Editing an antibody against a Microviridae nonstructural protein

The target is a nonstructural protein from unclassified Microviridae: MAIQQIYALRDIKVDAFNKPVLLQNRAVLERALIDAIHDEGNTISIHPEDFQAFHLGEYDESTGKITAKPAEHLFNLSDLGE

The starting antibody Fv, with its heavy chain (HC) and light chain (LC) each numbered sequentially: VH: EVQLVESGGGLVQPGGSLRLSCAASGFTFSNKFMHWVRQSPGKGLEWVARINLGNNYARYADSVKGRFTISADTSKNTAYLQMNSLRAEDTAIYYCSRLVRIGGQWESYWGQGTLVTVSS VL: DIQMTQSPILLSASVGDRVTITCRASQDITEGLAWYQQRTNGSPRLLIYSATNLASGVPSRFSGSRSGTDFTLTISSLQPEDEADYYCQQYLRLPLTFGAGTKVEIK

Modelled complex:
Amino acid sequence: MAIQQIYALRDIKVDAFNKPVLLQNRAVLERALIDAIHDEGNTISIHPEDFQAFHLGEYDESTGKITAKPAEHLFNLSDLGE
Amino acid sequence: EVQLVESGGGLVQPGGSLRLSCAASGFTFSNKFMHWVRQSPGKGLEWVARINLGNNYARYADSVKGRFTISADTSKNTAYLQMNSLRAEDTAIYYCSRLVRIGGQWESYWGQGTLVTVSS
Amino acid sequence: DIQMTQSPILLSASVGDRVTITCRASQDITEGLAWYQQRTNGSPRLLIYSATNLASGVPSRFSGSRSGTDFTLTISSLQPEDEADYYCQQYLRLPLTFGAGTKVEIK
């Protein structure tokens, strides 16, 4: 019965999007990214300034329907707190 | 073990400049964040700036953009806040602060603060 | 920017009382909220992080809770050393923002 939001990170150095993820909302995405930034040994923790977050659409869990849209820039990872 | 000590505060006239220092011990500068936060009677606690200690990438509050510059010198284990074009509303106690994850728990470290007074 | 609305501004209570301080975020911040204590002439001290997690060395009489964008700091039995200013802070997004503070007095 839940609508999931489809998000992806763009790596500006490679000019490519990473694998998209489904999450409840933007705030959940932001918290997950903060946790990843503080976990050592991954690319976003080393250079968070190279990543941008985008919204790509929605996924309806009750029907399996994906409603896509042109990628919408939400924020840069450098905008996140701690 | 982690210790932060601010210095460089003082009395300055409007339009003047000051440079604050935050000397750190008990950790090595790396891909970690450090903040300047100020506290005044009129505005309470206000975030000022953040630096990524590993690469000097900086973010600023809108109220200080273009006037303040945060930087770090890893060889001296010290972060700095260069404050230019100071205004009366910049009068505050300035703290440096760092949040660190140790063993799955977050620890917060604050210095004792250094007072900046901007007055004619 | 995310605004943090903290109440009350002033709270006067007796030793042993249960006290409650509230903070409301203007946007969803999940659990990205901290509570700080600041005694007179002292620096801020972290009490609670992630809305409900007790920081190291903080007495168990302190607790935090969350309901949506409403956050609560509770002191179950007020002690004389708890006389201080208390602040909430969101740390999900820059700029980091603080509540206006609550002064807790012992009467």
């Amino acid at each position: 019965m839940a609508i999931q939001q489809i998000y992806a990170l763009r790596d500006i150095k490679v000019d490519a999007f990473n694998k998209p993820v489904l999450l409840q909302n933007r705030a959940v995405l932001e918290r997950a990214l903060i946790d990843a930034i503080h976990d050592e040994g991954n690319t976003i923790s080393i250079h968070p300034e190279d990543f941008q977050a985008f919204h790509l659409g929605e996924y309806d869990e009750s029907t399996g329907k994906i409603t896509a849209k042109p990628a919408e820039h939400l924020f840069n990872l450098s905008d996140l707190g701690e | 073990e982690v210790q932060l000590v601010e210095s460089g505060g003082g009395l300055v006239q409007p339009g003047g400049s000051l440079r604050l220092s935050c000397a750190a011990s008990g950790f090595t500068f790396s891909n970690k964040f450090m903040h300047w936060v100020r506290q005044s009677p009129g505005k309470g606690l206000e975030w000022v700036a953040r630096i990524n200690l590993g690469n000097n990438y900086a973010r600023y509050a809108d109220s200080v953009k273009g006037r303040f510059t945060i930087s770090a010198d890893t060889s001296k284990n010290t972060a700095y806040l260069q404050m230019n074009s100071l205004r009366a509303e910049d009068t505050a106690i300035y703290y440096c602060s760092r949040l660190v994850r140790i063993g799955g728990q977050w620890e917060s470290y604050w210095g004792q603060g250094t007072l900046v007074t901007v007055s004619s | 920017d995310i605004q943090m609305t903290q109440s009350p501004i002033l709270l006067s209570a007796s030793v042993g009382d249960r006290v409650t301080i509230t903070c409301r975020a203007s946007q969803d911040i999940t659990e990205g909220l901290a509570w700080y204590q600041q005694r007179t002439n002292g620096s801020p001290r972290l009490l609670i992080y992630s809305a409900t997690n007790l920081a190291s060395g903080v007495p168990s009489r302190f607790s935090g809770s969350r309901s949506g964008t409403d956050f609560t700091l509770t002191i179950s039995s007020l002690q004389p050393e708890d006389e201080a200013d208390y602040y909430c802070q969101q740390y999900l997004r820059l700029p980091l923002t603080f509540g206006a503070g609550t002064k807790v007095e012992i009467k």

All structures and outcomes here come from computer predictions of the interface, and none is measured.

What happens on changing HC Tyr57 to Glu, where the CDR-H2 ring rests against target Glu49 and Ser78? The variant performs about like the starting design in silico and is not kept. HC Glu57 hydrogen bonds to target Ser78 but sits near the like-charged target Glu49, which loses its bond to HC Asn52. Gain and cost may cancel.

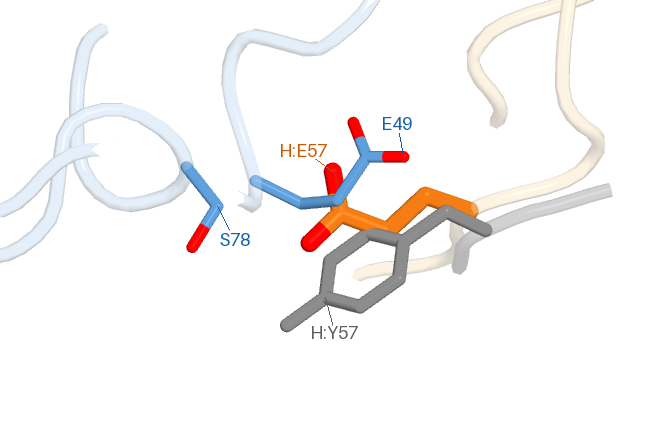
HC Tyr57 to Glu beside target Glu49 and Ser78, with the old side chain gray, the new one orange and target residues blue. Dashes in these pictures mark polar contacts in a single prediction; some don't hold up in repeat predictions, and the text doesn't count them.

How about HC His35 to Tyr, HC Arg101 to Lys and LC Glu31 to Asp together? The CDR-H1 histidine hydrogen bonds to target Glu82, while the CDR-H3 arginine grazes target Asp35 and Asp39, and the CDR-L1 glutamate grazes target Arg31. This set underperforms the start in silico and is dropped. No reliable pose emerges, so contacts cannot show which edit is responsible.

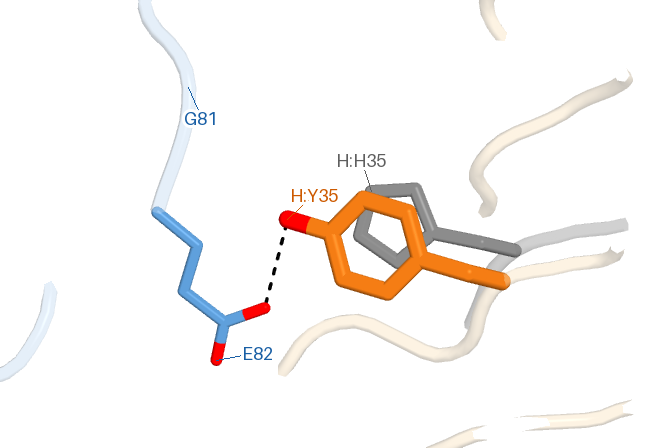
HC His35 to Tyr, with target Gly81 and Glu82.

What follows from HC Leu99 to Tyr, at a CDR-H3 position that only brushes target Glu82? The computed result is about the same, and the start remains the best design so far. The larger ring packs against target Glu82, but that contact alone seems to add little.

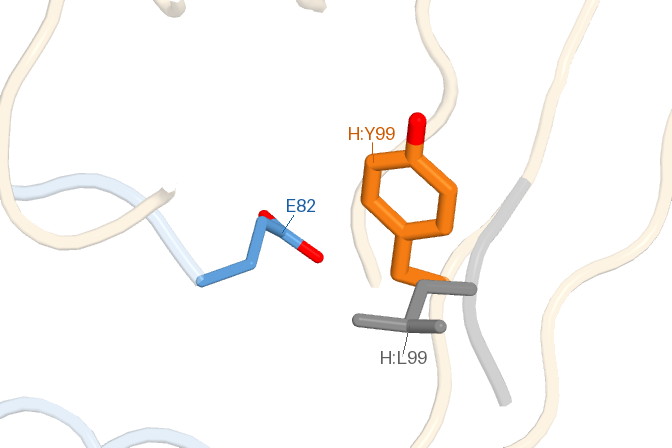
HC Leu99 to Tyr, with target Glu82.

What if HC His35 to Arg, HC Tyr57 to Arg and LC Leu94 to Ile are combined? The histidine bonds to target Glu82, the tyrosine lies against target Glu49 and Ser78, and the CDR-L3 leucine meets target Asp79 through packing and a backbone hydrogen bond. The variant roughly ties the start in silico and is set aside. HC Arg35 forms a salt bridge with target Glu82, but HC Arg57 packs only against target Glu49, and LC Ile94 retains only the backbone bond. Lost packing may offset the new charge pair.

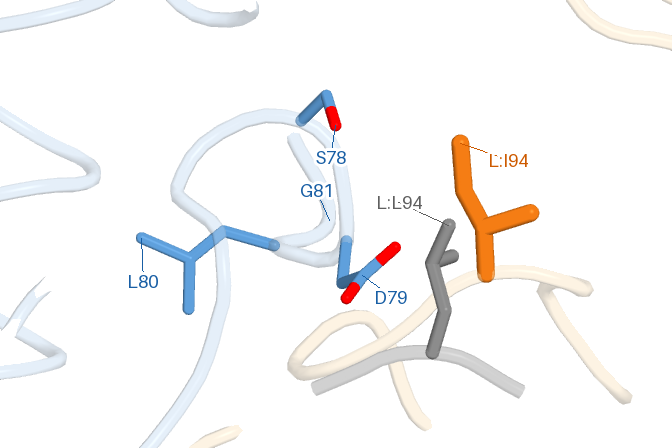
LC Leu94 to Ile, with target Ser78 through Gly81.

How does LC Tyr91 to Lys fare, where the CDR-L3 tyrosine lies against target Glu82 and bonds to it backbone to backbone? It outperforms the start in silico and becomes the best design so far. Lysine preserves both contacts, and HC Arg101 now packs against target Asp35. A positive charge plausibly suits this acidic end of the target, although the lysine shows no salt bridge.

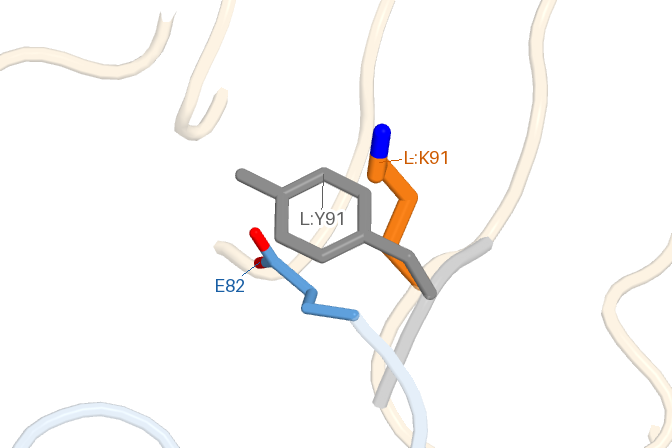
LC Tyr91 to Lys, with target Glu82.

What comes of HC Asn52 to Thr, LC Leu94 to Trp and LC Leu96 to Arg? The CDR-H2 asparagine now just skims target Pro48 and Glu49. Both CDR-L3 leucines touch target Gly81, and LC Leu94 also holds target Asp79. In silico the variant underperforms the best design so far by a wide margin and is discarded. Its placement is uncertain; bulkier side chains might crowd the target's tail, but no single edit can be blamed.

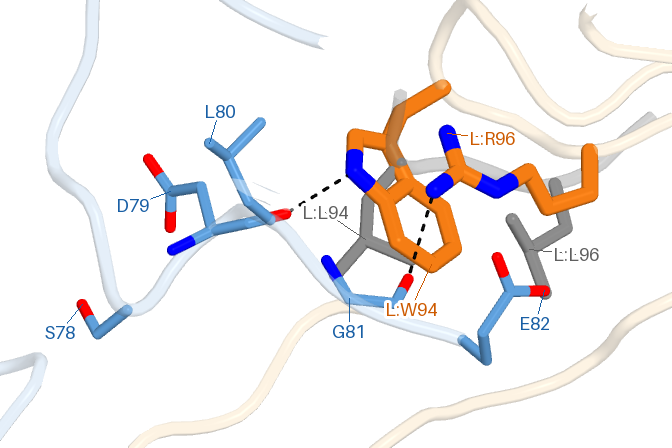
LC Leu94 to Trp and LC Leu96 to Arg, with target Ser78 through Glu82.

What does the charge reversal LC Asp28 to Lys do, where the CDR-L1 aspartate hydrogen bonds to target Asn25 and touches target Ala27? The edit underperforms in silico, so aspartate stays. Lysine finds no lasting contact with the target, probably because a long, positive side chain cannot stand in for a short hydrogen bond acceptor.

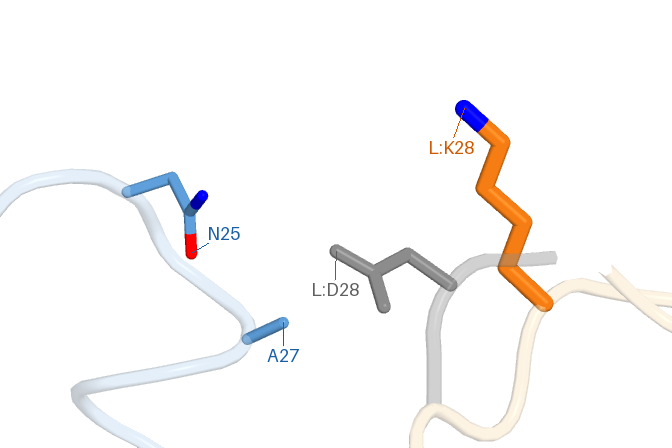
LC Asp28 to Lys, with target Asn25 and Ala27.

And HC Arg59 to His with HC Trp106 to Asn? The CDR-H2 arginine bonds to the backbone of target Ser78 and forms a salt bridge with target Asp79, while the CDR-H3 tryptophan covers target Ile34, His38 and Glu82. The pair underperforms the best design so far in silico and is not kept. HC His59 retains the backbone bond but trades the salt bridge for a hydrogen bond, and HC Asn106 makes no stable contact. Losing the charge pair, the broad ring or both could explain the result.

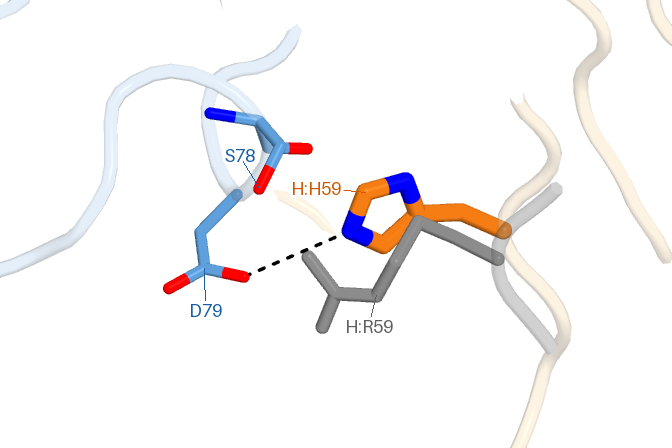
HC Arg59 to His, with target Ser78 and Asp79.

What is the effect of LC Asp28 to Tyr plus LC Leu92 to Phe? The aspartate contacts target Asn25 and Ala27; the CDR-L3 leucine lies along helical target Ala27, Glu30 and Arg31 and shares a backbone bond with target Gly81. The variant underperforms in silico and is left behind. LC Tyr28 touches target Ala27 but lacks the hydrogen bond, and LC Phe92 exchanges target Arg31 for Ile34. The missing bond may matter, though the edits are not separated.

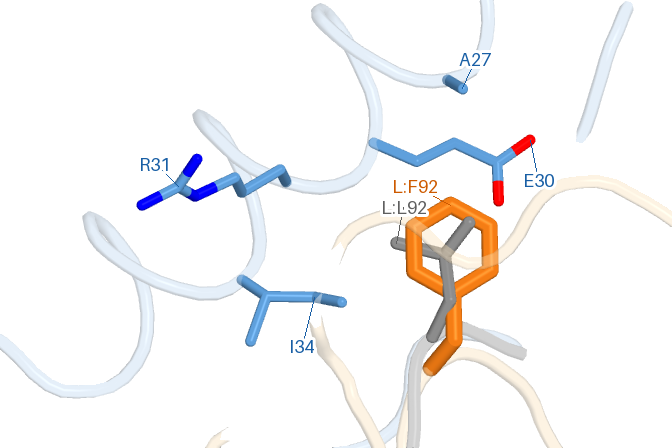
LC Leu92 to Phe, with target Ala27, Glu30, Arg31 and Ile34.

What about LC Asp28 to Glu, lengthening the acid that bonds to target Asn25, alongside LC Leu96 to Trp, enlarging the residue against target Gly81? In silico this underperforms the best design so far, which stands. LC Glu28 touches target Ala27 without the hydrogen bond. LC Trp96 packs against target Glu82, while HC Trp106 loses that contact. The acid's length may matter, or the tryptophans may compete for space.

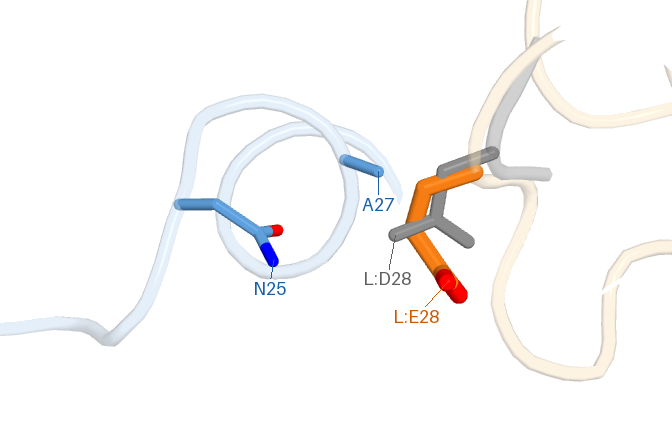
LC Asp28 to Glu, with target Asn25 and Ala27.

How do HC Arg50 to Gln, LC Lys91 to Asn and LC Leu96 to Ile work together? The CDR-H2 arginine bonds to the backbone of target Ser78, Leu80 and Gly81, the lysine holds target Glu82, and the leucine touches target Gly81. They underperform in silico and are dropped. The complex cannot be modelled with confidence, so it is only a guess that removing positive charge near the acidic tail is costly.

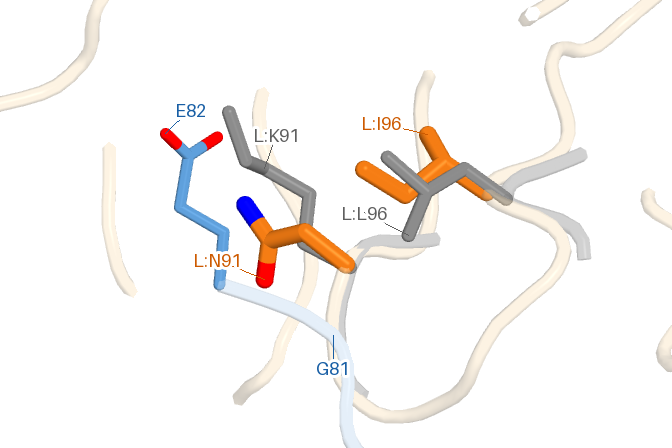
LC Lys91 to Asn and LC Leu96 to Ile, with target Gly81 and Glu82.

What happens with HC Asn55 to Ser and HC Leu99 to His? The CDR-H2 asparagine hydrogen bonds to target Glu49, and the leucine now rests against target Glu82. This variant outperforms the best design so far in silico, and both edits carry forward. Serine preserves the bond to target Glu49, histidine adds a hydrogen bond to its packing against target Glu82, and LC Leu92 reaches target Ile34. The added bond, which HC Tyr99 lacked, is a plausible reason, but neither edit is tested alone.

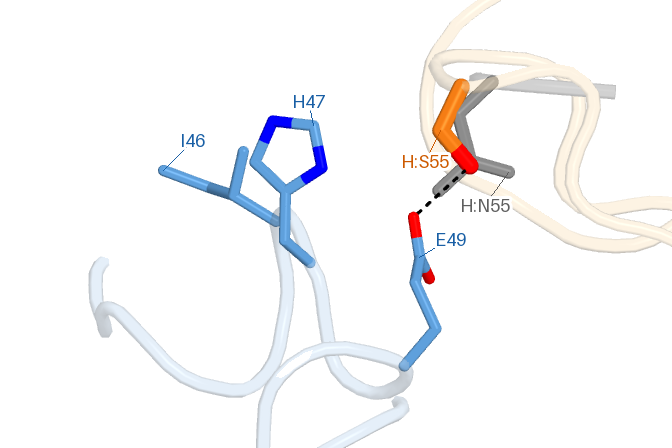
HC Asn55 to Ser, with target Ile46, His47 and Glu49.

Where do HC Arg50 to Gln, HC Arg59 to Lys and LC Asp28 to Arg lead? Both arginines grip the backbone of the target's tail, HC Arg59 also pairs with target Asp79, and the aspartate now only grazes target Asn25 and Ala27. The variant underperforms heavily in silico and is discarded. The antibody docks differently, with HC Gln50 hydrogen bonding to target Asp39 and HC Lys59 forming a salt bridge to it. This suggests that the arginines help anchor the original pose.

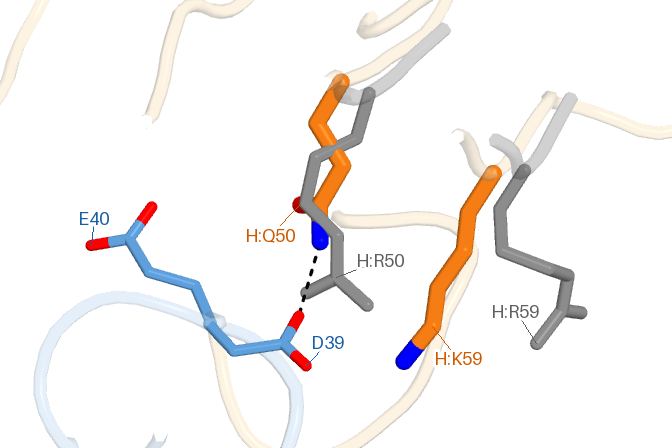
HC Arg50 to Gln and HC Arg59 to Lys, with target Asp39 and Glu40 and the old binder overlaid on the new pose.

What does HC Phe33 to Tyr do, where the CDR-H1 ring sits against target Ile37 and His38? It comes out about level in silico, leaving the best design so far unchanged. Tyrosine keeps those contacts and also reaches target Glu82, so its hydroxyl seems tolerated without clear benefit.

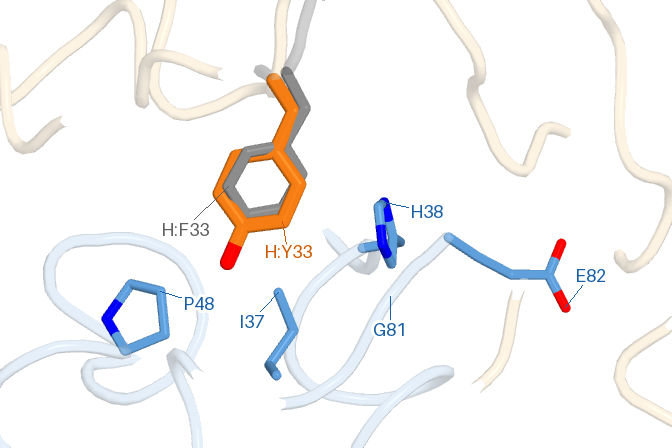
HC Phe33 to Tyr, with target Ile37, His38, Pro48, Gly81 and Glu82.

How does HC Trp106 to Tyr play out, given that the tryptophan spans target Ile34, His38 and Glu82? The variant underperforms in silico, and tryptophan stays. Tyrosine only just reaches target Glu82. Although some packing appears elsewhere, the smaller ring probably cannot bridge the target's helix and tail.

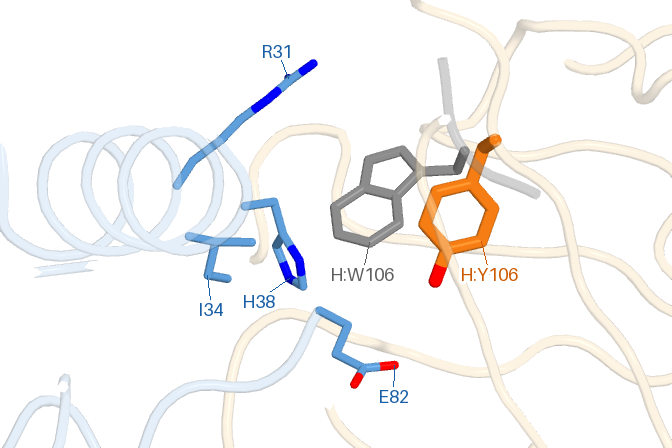
HC Trp106 to Tyr, with target Arg31, Ile34, His38 and Glu82.

What results from HC Phe33 to Tyr, LC Glu31 to Asp and LC Gly32 to Leu? The phenylalanine lies against target Ile37 and His38. In CDR-L1, the glutamate brushes target Arg31, and the glycine brushes target Arg31 and Glu82. Together the edits outperform the best design so far in silico, and all are kept. LC Asp31 forms a salt bridge with target Arg31, LC Leu32 nestles against target Arg31, Ile34 and Glu82, and HC Tyr33 packs only against target His38. Since the tyrosine alone changes little, the LC edits probably supply the gain by pairing charges and filling space, though their shares are unknown.

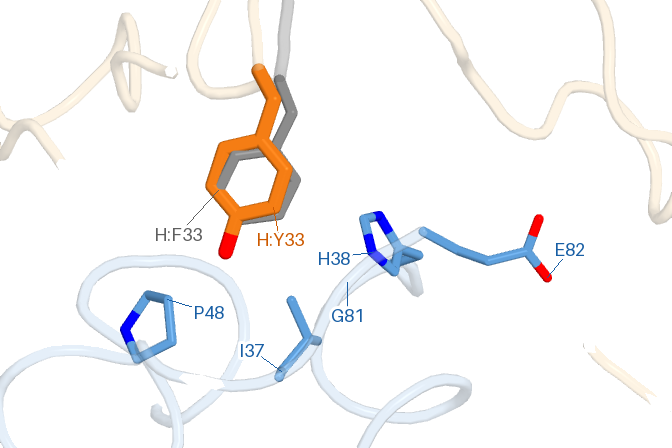
HC Phe33 to Tyr, shown among target Ile37, His38, Pro48, Gly81 and Glu82.

Which design is best overall? This last variant far outperforms the start in silico. It carries HC Phe33 to Tyr, Asn55 to Ser and Leu99 to His, with LC Glu31 to Asp, Gly32 to Leu and Tyr91 to Lys.

Its sequence: VH: EVQLVESGGGLVQPGGSLRLSCAASGFTFSNKYMHWVRQSPGKGLEWVARINLGSNYARYADSVKGRFTISADTSKNTAYLQMNSLRAEDTAIYYCSRHVRIGGQWESYWGQGTLVTVSS VL: DIQMTQSPILLSASVGDRVTITCRASQDITDLLAWYQQRTNGSPRLLIYSATNLASGVPSRFSGSRSGTDFTLTISSLQPEDEADYYCQQKLRLPLTFGAGTKVEIK

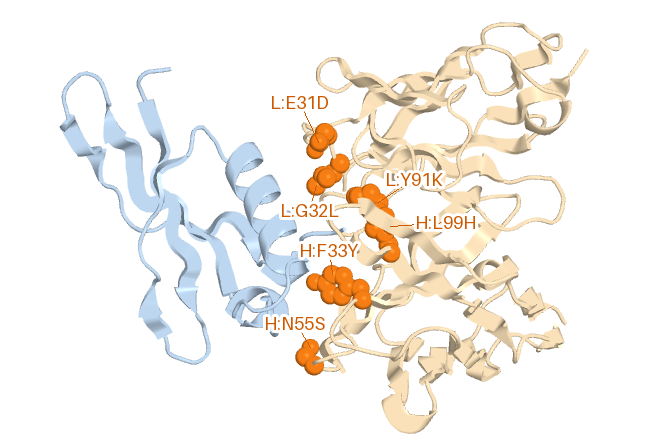
The whole final complex, with the target pale blue, the binder pale orange and side chains that differ from the start as orange spheres.

What does this target want from a binder? The predictions favor positive and hydrogen bonding side chains around its acidic tail, Ser78 through Glu82. HC Arg50 and Arg59 hold the tail's backbone, HC His99 and LC Lys91 meet target Glu82, and LC Lys91, Leu92 and Leu94 pair with the tail backbone to backbone. Along the target's helix, they favor the broad ring of HC Trp106 and an aromatic at HC position 33 by target His38, with an acid at LC position 31 and a hydrophobic side chain at LC position 32 by target Arg31. Small polar HC Asn52 and Ser55 serve target Glu49.

The predictions disfavor shrinking HC Trp106 or replacing LC Asp28, even though the aspartate's contacts fade in later designs. Removing the CDR-H2 arginines or adding bulk at LC positions 92, 94 and 96 also looks unfavorable, although that evidence comes only from combined edits.